Designing an antibody against an iron-sulfur cluster assembly accessory protein

An asparagine sits in a loop just beyond a helix, close to strands bearing methionine and phenylalanine and to a pair of aspartates. This is the site on our target, an iron-sulfur cluster assembly accessory protein from Thiotrichales.

The target sequence: MITVTPQAATQIRTASVQGNAIGLPLRIAIQQKPDGGLHYLMGFDDQQKDGDSTVETEGVTLVVDAASQPLAQGMSLDFVELEGKMEFIFINPNDPNYRAPQV

The starting antibody Fv: VH: QVQLQQSGPRLVRPSQTLSLTCAISGDSITRLLVAWSWIRQSPSRGLEWLGRTSYNKDFKDDYAVSVKSRITVNPDTSRNQFTLQLNSVTPEDTALYYCARFNLSFFNRRYDGEYWGQGTLVTVSS VL: QSALTQPASVSGSPGQSITISCTGTSSDVGFGFGVSWYQQHPDKAPKVLLYEDSKRASGVSSRFSGSKSGNTASLTISGLQAEDQADYHCSSLTSTFRFVFGGGTKLTVL

Structure prediction before any mutation:
């Protein structure tokens, strides 16, 4: 199951207002790169597809395509400051480059 | 295939309203997650984004601060087009005007590309 | 003037690499939602080369690459070719979801 932190949920809702996407789910797709790492794609989407998984959490709706679902198991989406910039990060135990957060 | 076709007058007198039209083919003005935008280009200012309209149940507009008091972008769903109105023009509004469809998917721009109209050179002169 | 600063012109010889800078502020280049780069030939509309700082648009040669450090984004063109002679613009989707453009850079291939 995918989880979303309160900080990430707040930023998703803010972006939906600013991008005129209120009422649309956030789609997440995960692609395996040639080097074995994972590439993450996300964006608001106006279409559902067969095999999609829908998750409601923290007041936001996520959609994960069928091919991405095994790679998204246990993943968290957070919105944090990295080197002075606020960024979405994917905390994903299925990612070979994953590092558990300290503290 | 998405195409944007511009039309409108090439000469406008000072203090009048500049009005241009952008007709959309191969897409709908009600496509979600896009910005139907106007941009202008001049030697002194380069490319300058003027504003947009976007659709999600209703049209929402957003305009550049520099022109906000004078600009309107009007969607027309029945003709599948959108217009630029820029009021109270001066010679400094002389520019090459473009319409464009920009992507509003702010997290990842994996959707279709940007589409630009052919450009319309508008001269503001007495 | 323009919100983002680019050099007015750059030049290079065929086969060389050149870099064009785009400098803004923390609210646009630094912490915005991505810098895009456009190529514009005379009498043509701009064509997107890169978006989200470094991602190439479909069909764009790997000779075009992008990077960002602090409030400065960079476009690098390697293996310079005569048809690369054009104007190059940067833009940013700012932290307030507005678009701003740089002043443009004229590239001359000698």
């Amino acid at each position: 199951m995918i989880t979303v932190t309160p900080q990430a949920a707040t930023q998703i809702r803010t972006a939906s207002v600013q991008g005129n996407a209120i009422g649309l789910p956030l789609r997440i797709a995960i692609q395996q790169k040639p080097d074995g790492g994972l590439h993450y794609l996300m964006g608001f989407d106006d279409q559902q597809k067969d095999g999609d998984s829908t998750v409601e959490t923290e007041g936001v709706t996520l959609v994960v395509d069928a091919a991405s679902q095994p790679l998204a198991q246990g993943m968290s989406l957070d919105f944090v400051e990295l080197e002075g910039k606020m960024e979405f990060i994917f905390i994903n135990p299925n990612d070979p480059n994953y590092r558990a957060p300290q503290v | 295939q998405v195409q944007l076709q511009q039309s409108g007058p090439r000469l406008v007198r000072p203090s009048q309203t500049l009005s241009l039209t952008c007709a959309i083919s191969g897409d709908s003005i009600t496509r979600l997650l896009v910005a139907w935008s106007w941009i202008r280009q001049s030697p002194s200012r380069g490319l300058e984004w003027l504003g947009r309209t976007s659709y999600n149940k209703d049209f929402k507009d957003d305009y550049a601060v520099s022109v906000k008091s004078r600009i309107t972008v009007n969607p027309d769903t029945s003709r599948n087009q959108f217009t630029l109105q820029l009021n109270s023009v001066t010679p400094e509004d002389t520019a090459l005007y473009y319409c464009a469809r920009f992507n509003l998917s702010f997290f990842n721009r994996r959707y279709d590309g940007e589409y630009w109209g052919q450009g319309t050179l508008v001269t503001v002169s007495s | 003037q323009s919100a983002l600063t680019q050099p007015a012109s750059v030049s290079g010889s065929p086969g060389q690499s050149i870099t064009i800078s785009c400098t803004g502020t923390s609210s646009d280049v630094g912490f915005g939602f991505g810098v895009s780069w456009y190529q514009q030939h005379p009498d043509k509309a701009p064509k997107v080369l890169l978006y989200e700082d470094s991602k190439r648009a479909s069909g764009v040669s790997s000779r075009f690459s992008g990077s960002k450090s602090g409030n400065t984004a960079s476009l690098t063109i390697s293996g310079l070719q005569a048809e690369d002679q054009a104007d190059y613009h940067c833009s940013s989707l700012t932290s307030t979801f507005r678009f701003v453009f740089g002043g443009g850079t004229k590239l001359t291939v000698l």

All structures here are computed, and each outcome comes from comparing predicted interfaces, with nothing measured. Antibody residues are called heavy or light and numbered sequentially along each chain.

At the outset, heavy Ser54, Asn56 and Lys60 in CDR-H2 surround that asparagine, target Asn20, while light Phe97 rests against the target helix. Each candidate is made from the best design so far, the working design, and compared with it.

1. If the binder carried heavy p.Phe107Gly, would its binding get stronger? No, predicted binding would stay about the same. This CDR-H3 phenylalanine lies against target Met42 and Gly43, whereas glycine only grazes target Arg27 and Asp45. The ring apparently brings little net benefit, and the working design stays as it is.

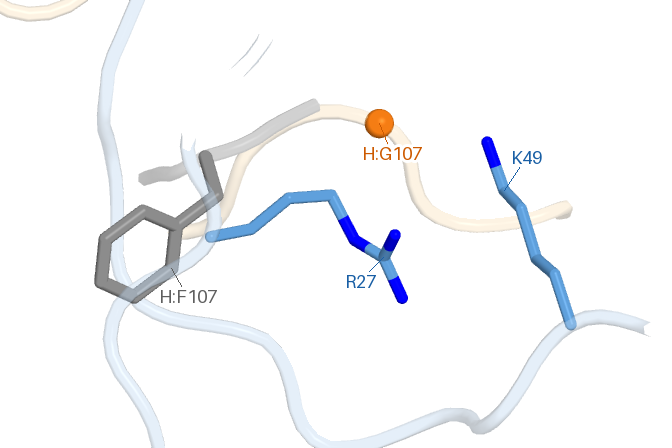
Heavy p.Phe107Gly, with the old binder laid onto the new pose, shows the old side chain in gray, the new residue in orange, and target Arg27 and Lys49 in blue. These views use one predicted model apiece and draw its polar contacts as dashes; the text counts only contacts that most of the models share.

2. What happens to affinity when heavy p.Leu33Pro is introduced? Predicted affinity falls sharply. The CDR-H1 leucine nestles against target Leu24, Phe44 and Asp45; with proline, no reliable pose emerges. Proline is shorter and constrains the backbone, so it may both lose the hydrophobic fit and distort the loop.

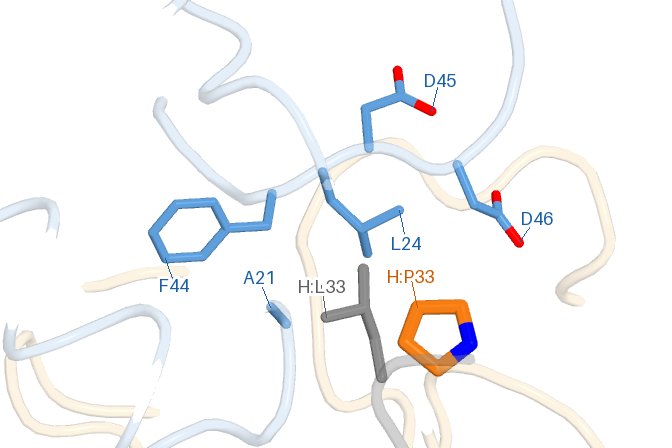
Heavy p.Leu33Pro is shown with target Leu24, Phe44 and Asp45.

3. Does the heavy p.Asn56Trp candidate show enhanced affinity? No, predicted affinity is greatly diminished. Asparagine touches target Asn20 and hydrogen-bonds to the backbone of target Asn20 and Ile22. The tryptophan candidate cannot be placed with confidence, plausibly because a bulky indole cannot reproduce the small amide's bonding geometry.

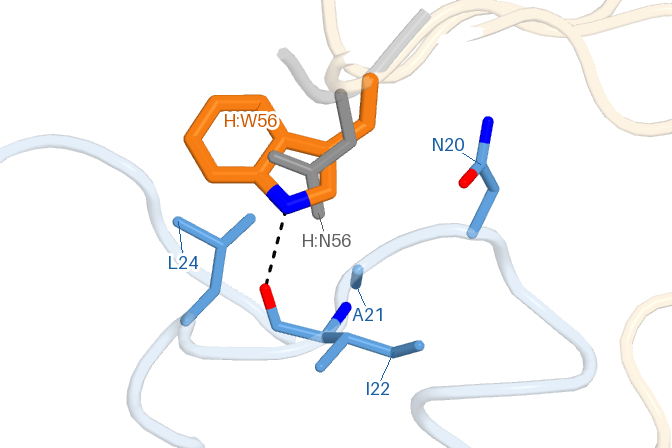
Heavy p.Asn56Trp appears beside target Asn20, Ala21 and Ile22.

4. Does heavy p.Leu32Arg make the antibody bind more tightly? No, it is expected to bind about as tightly. Leucine in CDR-H1 touches target Asp46; arginine keeps that contact, adds a salt bridge to it and reaches target Leu24. The cost of drawing charges out of water may cancel the gain. Leucine stays.

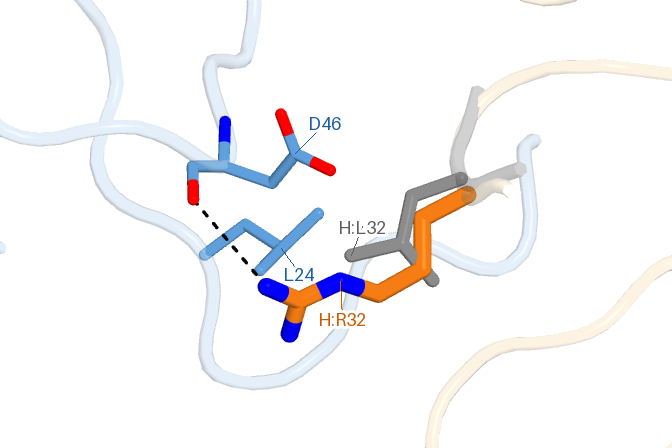
Heavy p.Leu32Arg is drawn with target Leu24 and Asp46.

5. Would binding get stronger with heavy p.Arg109Tyr? Yes, it is predicted to get much stronger. The CDR-H3 arginine has no lasting target contact. In a shifted pose, tyrosine lies against target Arg27, Ala29, Leu41 and Met42, pairs its backbone with that of Met42, and hydrogen-bonds to target Lys49. Heavy Asn108 gains hydrogen bonds to the target backbone at Tyr40 and Met42, and heavy Phe106 meets target Ala15, although heavy Leu33 leaves target Asp45. The ring seems to seat the loop against the target's strands. This becomes the working design.

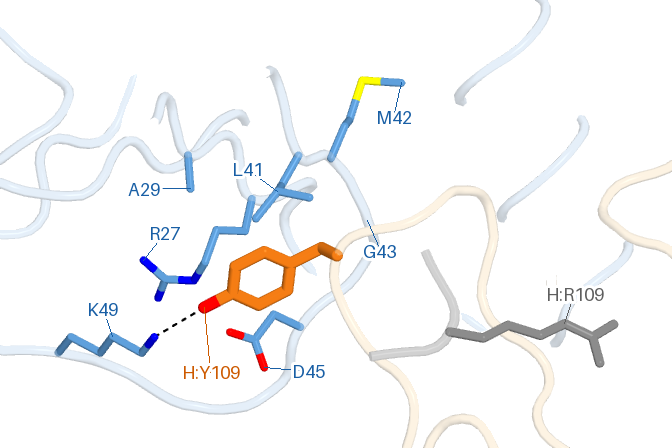
Heavy p.Arg109Tyr is shown with target Arg27, Leu41, Met42 and Lys49, the old binder laid onto the new pose.

6. What does heavy p.Asn56Arg do to affinity? Computed affinity falls steeply. Arginine touches target Asn20, Ala21 and Leu24 and still bonds to the target Ile22 backbone, but asparagine's bond to the Asn20 backbone disappears and the pose moves. Wider contact seems a poor substitute for a precise polar fit.

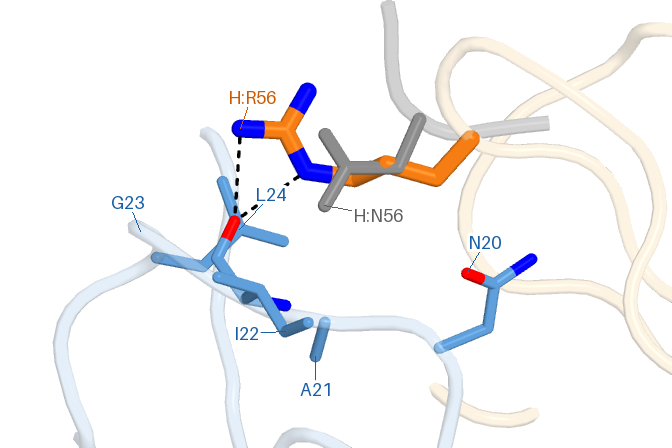
Heavy p.Asn56Arg appears with target Asn20, Ile22 and Leu24.

7. Is affinity enhanced by heavy p.Arg110Ser? No, modelled affinity is much diminished. This CDR-H3 arginine forms salt bridges with target Asp45 and Asp46, while short, neutral serine scarcely reaches Asp45. Heavy Phe106 also loses target Ala15, and heavy Asn108 loses a bond to the target Met42 backbone, suggesting that the charge pairing steadies the loop.

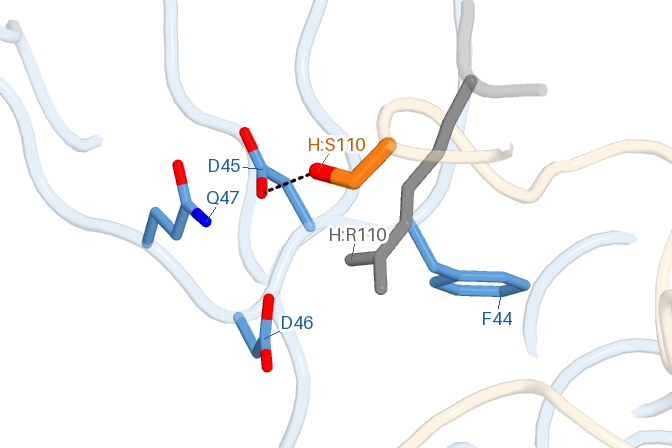
Heavy p.Arg110Ser is drawn with target Asp45 and Asp46.

8. Does the heavy p.Tyr109Asp candidate bind more tightly than the working design? No, it is predicted to bind far less tightly. Aspartate makes a salt bridge with target Lys49 but gives up tyrosine's packing on the strands and its backbone pairing. The pose shifts, and heavy Asn108 lets go of target Tyr40 and Leu41. A charge pair apparently cannot replace the ring.

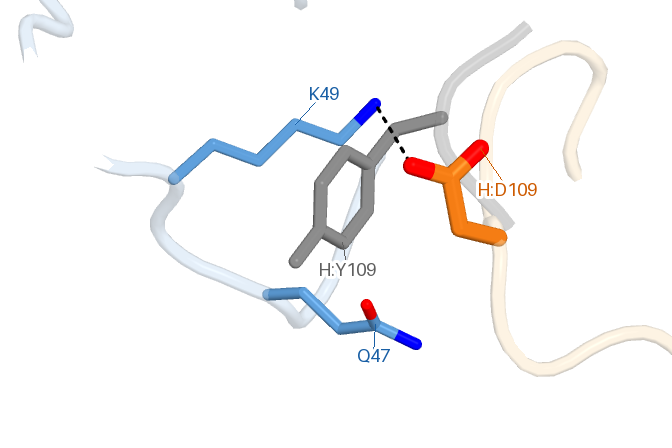
Heavy p.Tyr109Asp is shown with target Gln47 and Lys49, the old binder laid onto the new pose.

9. If the binder carried light p.Lys55Glu, would binding strengthen? No, predicted binding would hardly change. The CDR-L2 lysine has no consistent partner on the target, and glutamate merely brushes target His39. Heavy Leu33 regains target Asp45, but the reversed charge is probably too peripheral to matter. Lysine stays.

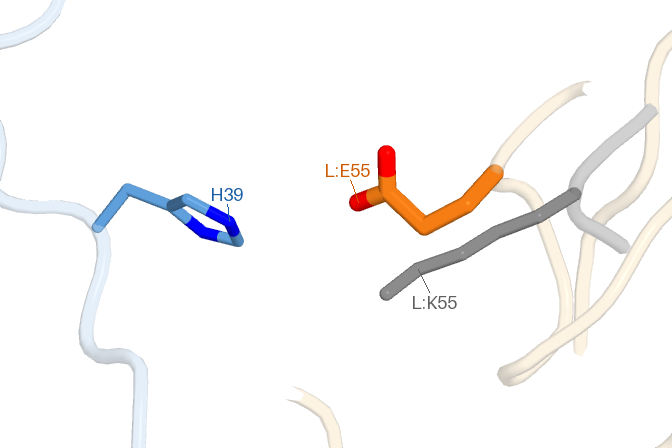
Light p.Lys55Glu appears beside target His39.

10. What happens to affinity with heavy p.Leu33Trp? It is predicted to drop a long way. Leucine fits against target Leu24 and Phe44, whereas tryptophan yields no trustworthy pose. Taken with proline, this suggests that the patch needs a particular size and shape as well as a hydrophobic partner.

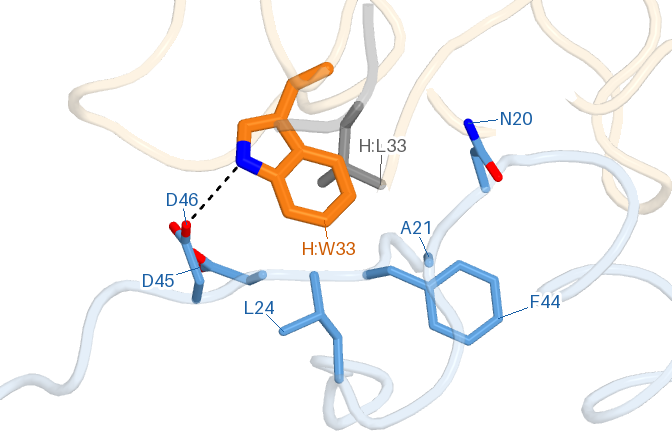
Heavy p.Leu33Trp is drawn with target Asn20, Leu24 and Phe44.

11. Does heavy p.Ser105Gly enhance affinity? No, computed affinity is greatly diminished. Neither residue keeps contact with the target, so their own contacts do not explain it. Further along CDR-H3, however, heavy Asn108 loses packing with target Leu41 and hydrogen bonds to target Tyr40 and Met42. Glycine's flexibility may unsettle the loop, despite a new bond from heavy Arg110 to target Gln47.

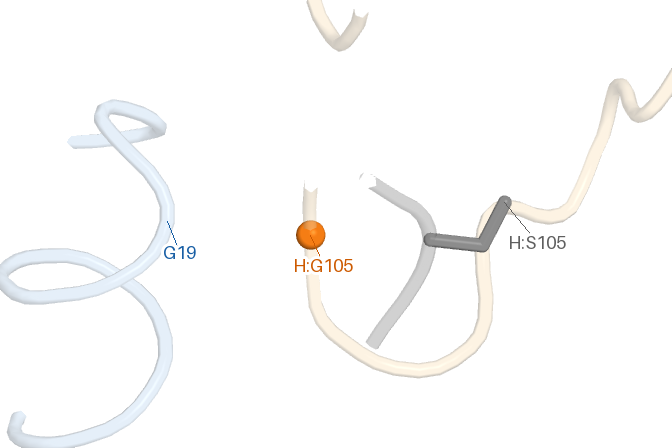
Heavy p.Ser105Gly is shown with target Gly19.

12. Is binding tighter with heavy p.Tyr109Glu? No, it is expected to be far looser. Where tyrosine spreads over the strands, glutamate only skims target Lys49. As with aspartate, the pose moves, heavy Phe106 loses target Ala15, and heavy Asn108 loses target Tyr40 and Leu41. A carboxylate seems ill suited to this largely nonpolar surface at either length.

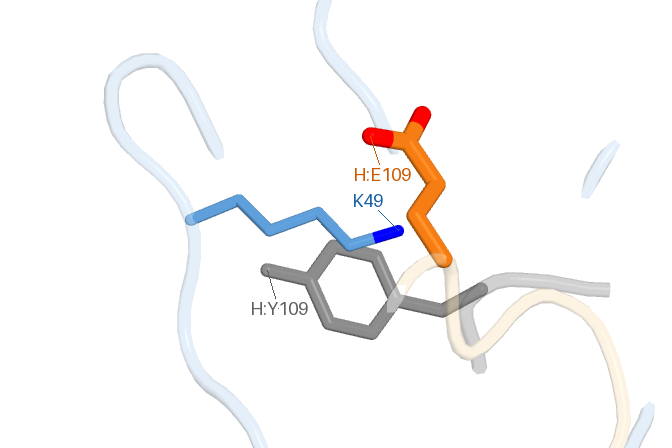
Heavy p.Tyr109Glu appears with target Lys49, the old binder laid onto the new pose.

13. Would heavy p.Phe107Tyr make binding stronger? No, modelled binding would stay about level. Phenylalanine now touches target Met42 and Phe88; tyrosine keeps only Met42, while heavy Phe106 gains target Leu26. The changes may offset one another, and the substitution is not kept.

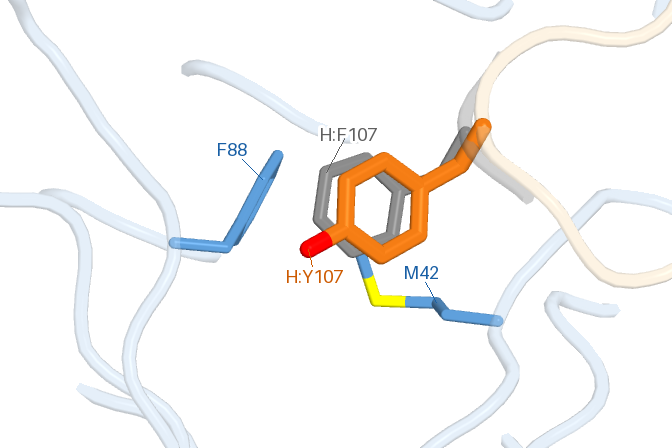
Heavy p.Phe107Tyr is drawn with target Met42 and Phe88.

14. How does affinity respond to heavy p.Asn56Leu? Predicted affinity falls heavily, and no dependable pose is found. Leucine is close to asparagine in size, but its side chain cannot hydrogen-bond to the backbone of target Asn20 and Ile22. Alongside tryptophan and arginine, it points to a need for both compactness and polarity.

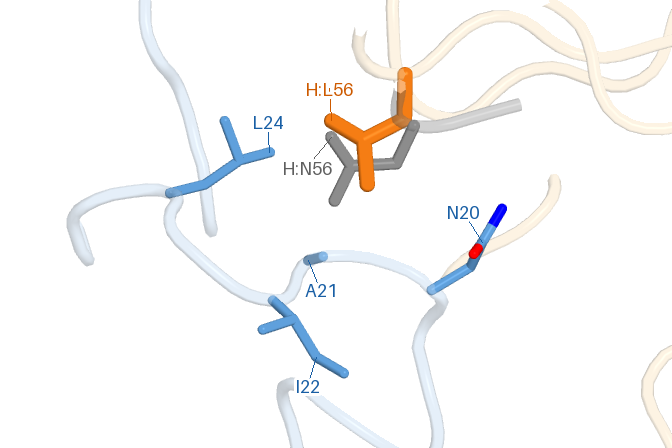
Heavy p.Asn56Leu is shown with target Asn20 and Ile22.

15. Does heavy p.Phe107Gly, now alongside heavy Tyr109, enhance affinity over the working design? Yes, predicted affinity is enhanced. The ring's packing against target Met42 and Phe88 dwindles to a faint touch on Met42, and heavy Phe106 gains target Leu26. That gain also comes with tyrosine at heavy 107, so it cannot be the whole explanation. Perhaps glycine lets the repositioned loop settle in a way that neither ring allows. The substitution is kept.

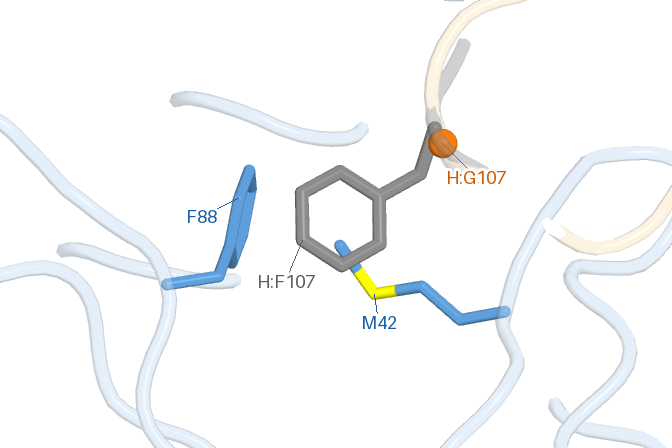
Heavy p.Phe107Gly appears with target Met42 and Phe88.

The best design overall carries heavy p.Arg109Tyr/p.Phe107Gly. Its interface is confidently modelled, and it is predicted to bind far better than the starting antibody.

Its sequence: VH: QVQLQQSGPRLVRPSQTLSLTCAISGDSITRLLVAWSWIRQSPSRGLEWLGRTSYNKDFKDDYAVSVKSRITVNPDTSRNQFTLQLNSVTPEDTALYYCARFNLSFGNYRYDGEYWGQGTLVTVSS VL: QSALTQPASVSGSPGQSITISCTGTSSDVGFGFGVSWYQQHPDKAPKVLLYEDSKRASGVSSRFSGSKSGNTASLTISGLQAEDQADYHCSSLTSTFRFVFGGGTKLTVL

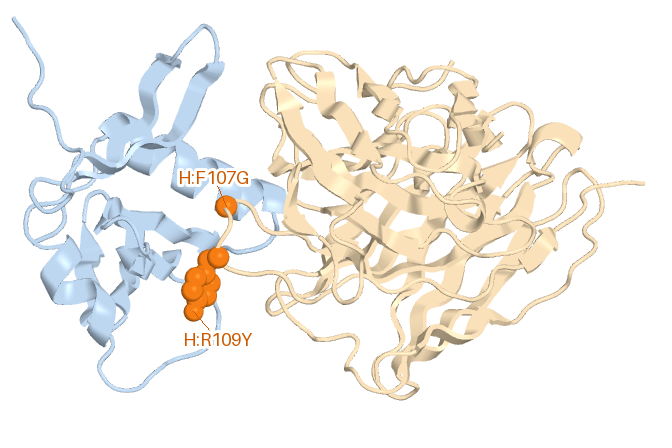
The whole final complex shows the target in pale blue and the binder in pale orange, with orange spheres marking heavy p.Arg109Tyr/p.Phe107Gly.

What, then, does this target want? Along its strands, the predictions favor tyrosine at heavy 109, covering target Leu41 and Met42, with heavy Asn108 bonding to the target backbone. Heavy Phe106 lies among target Leu26, Met42, Phe44 and Phe88, though no candidate tests it or heavy Asn108 directly. The target's aspartate pair favors a long, positive arginine at heavy 110, its Asn20 loop a small amide at heavy 56, and its Leu24 and Phe44 a medium-sized leucine at heavy 33.

The predictions argue against acids at heavy 109, serine at heavy 110, bulky or nonpolar residues at heavy 56, and proline or tryptophan at heavy 33. New charges at heavy 32 or light 55 offer little. Glycine depends on its setting: it is disfavored at heavy 105, where serine seems to support the loop, and favored at heavy 107 only once heavy Tyr109 is in place.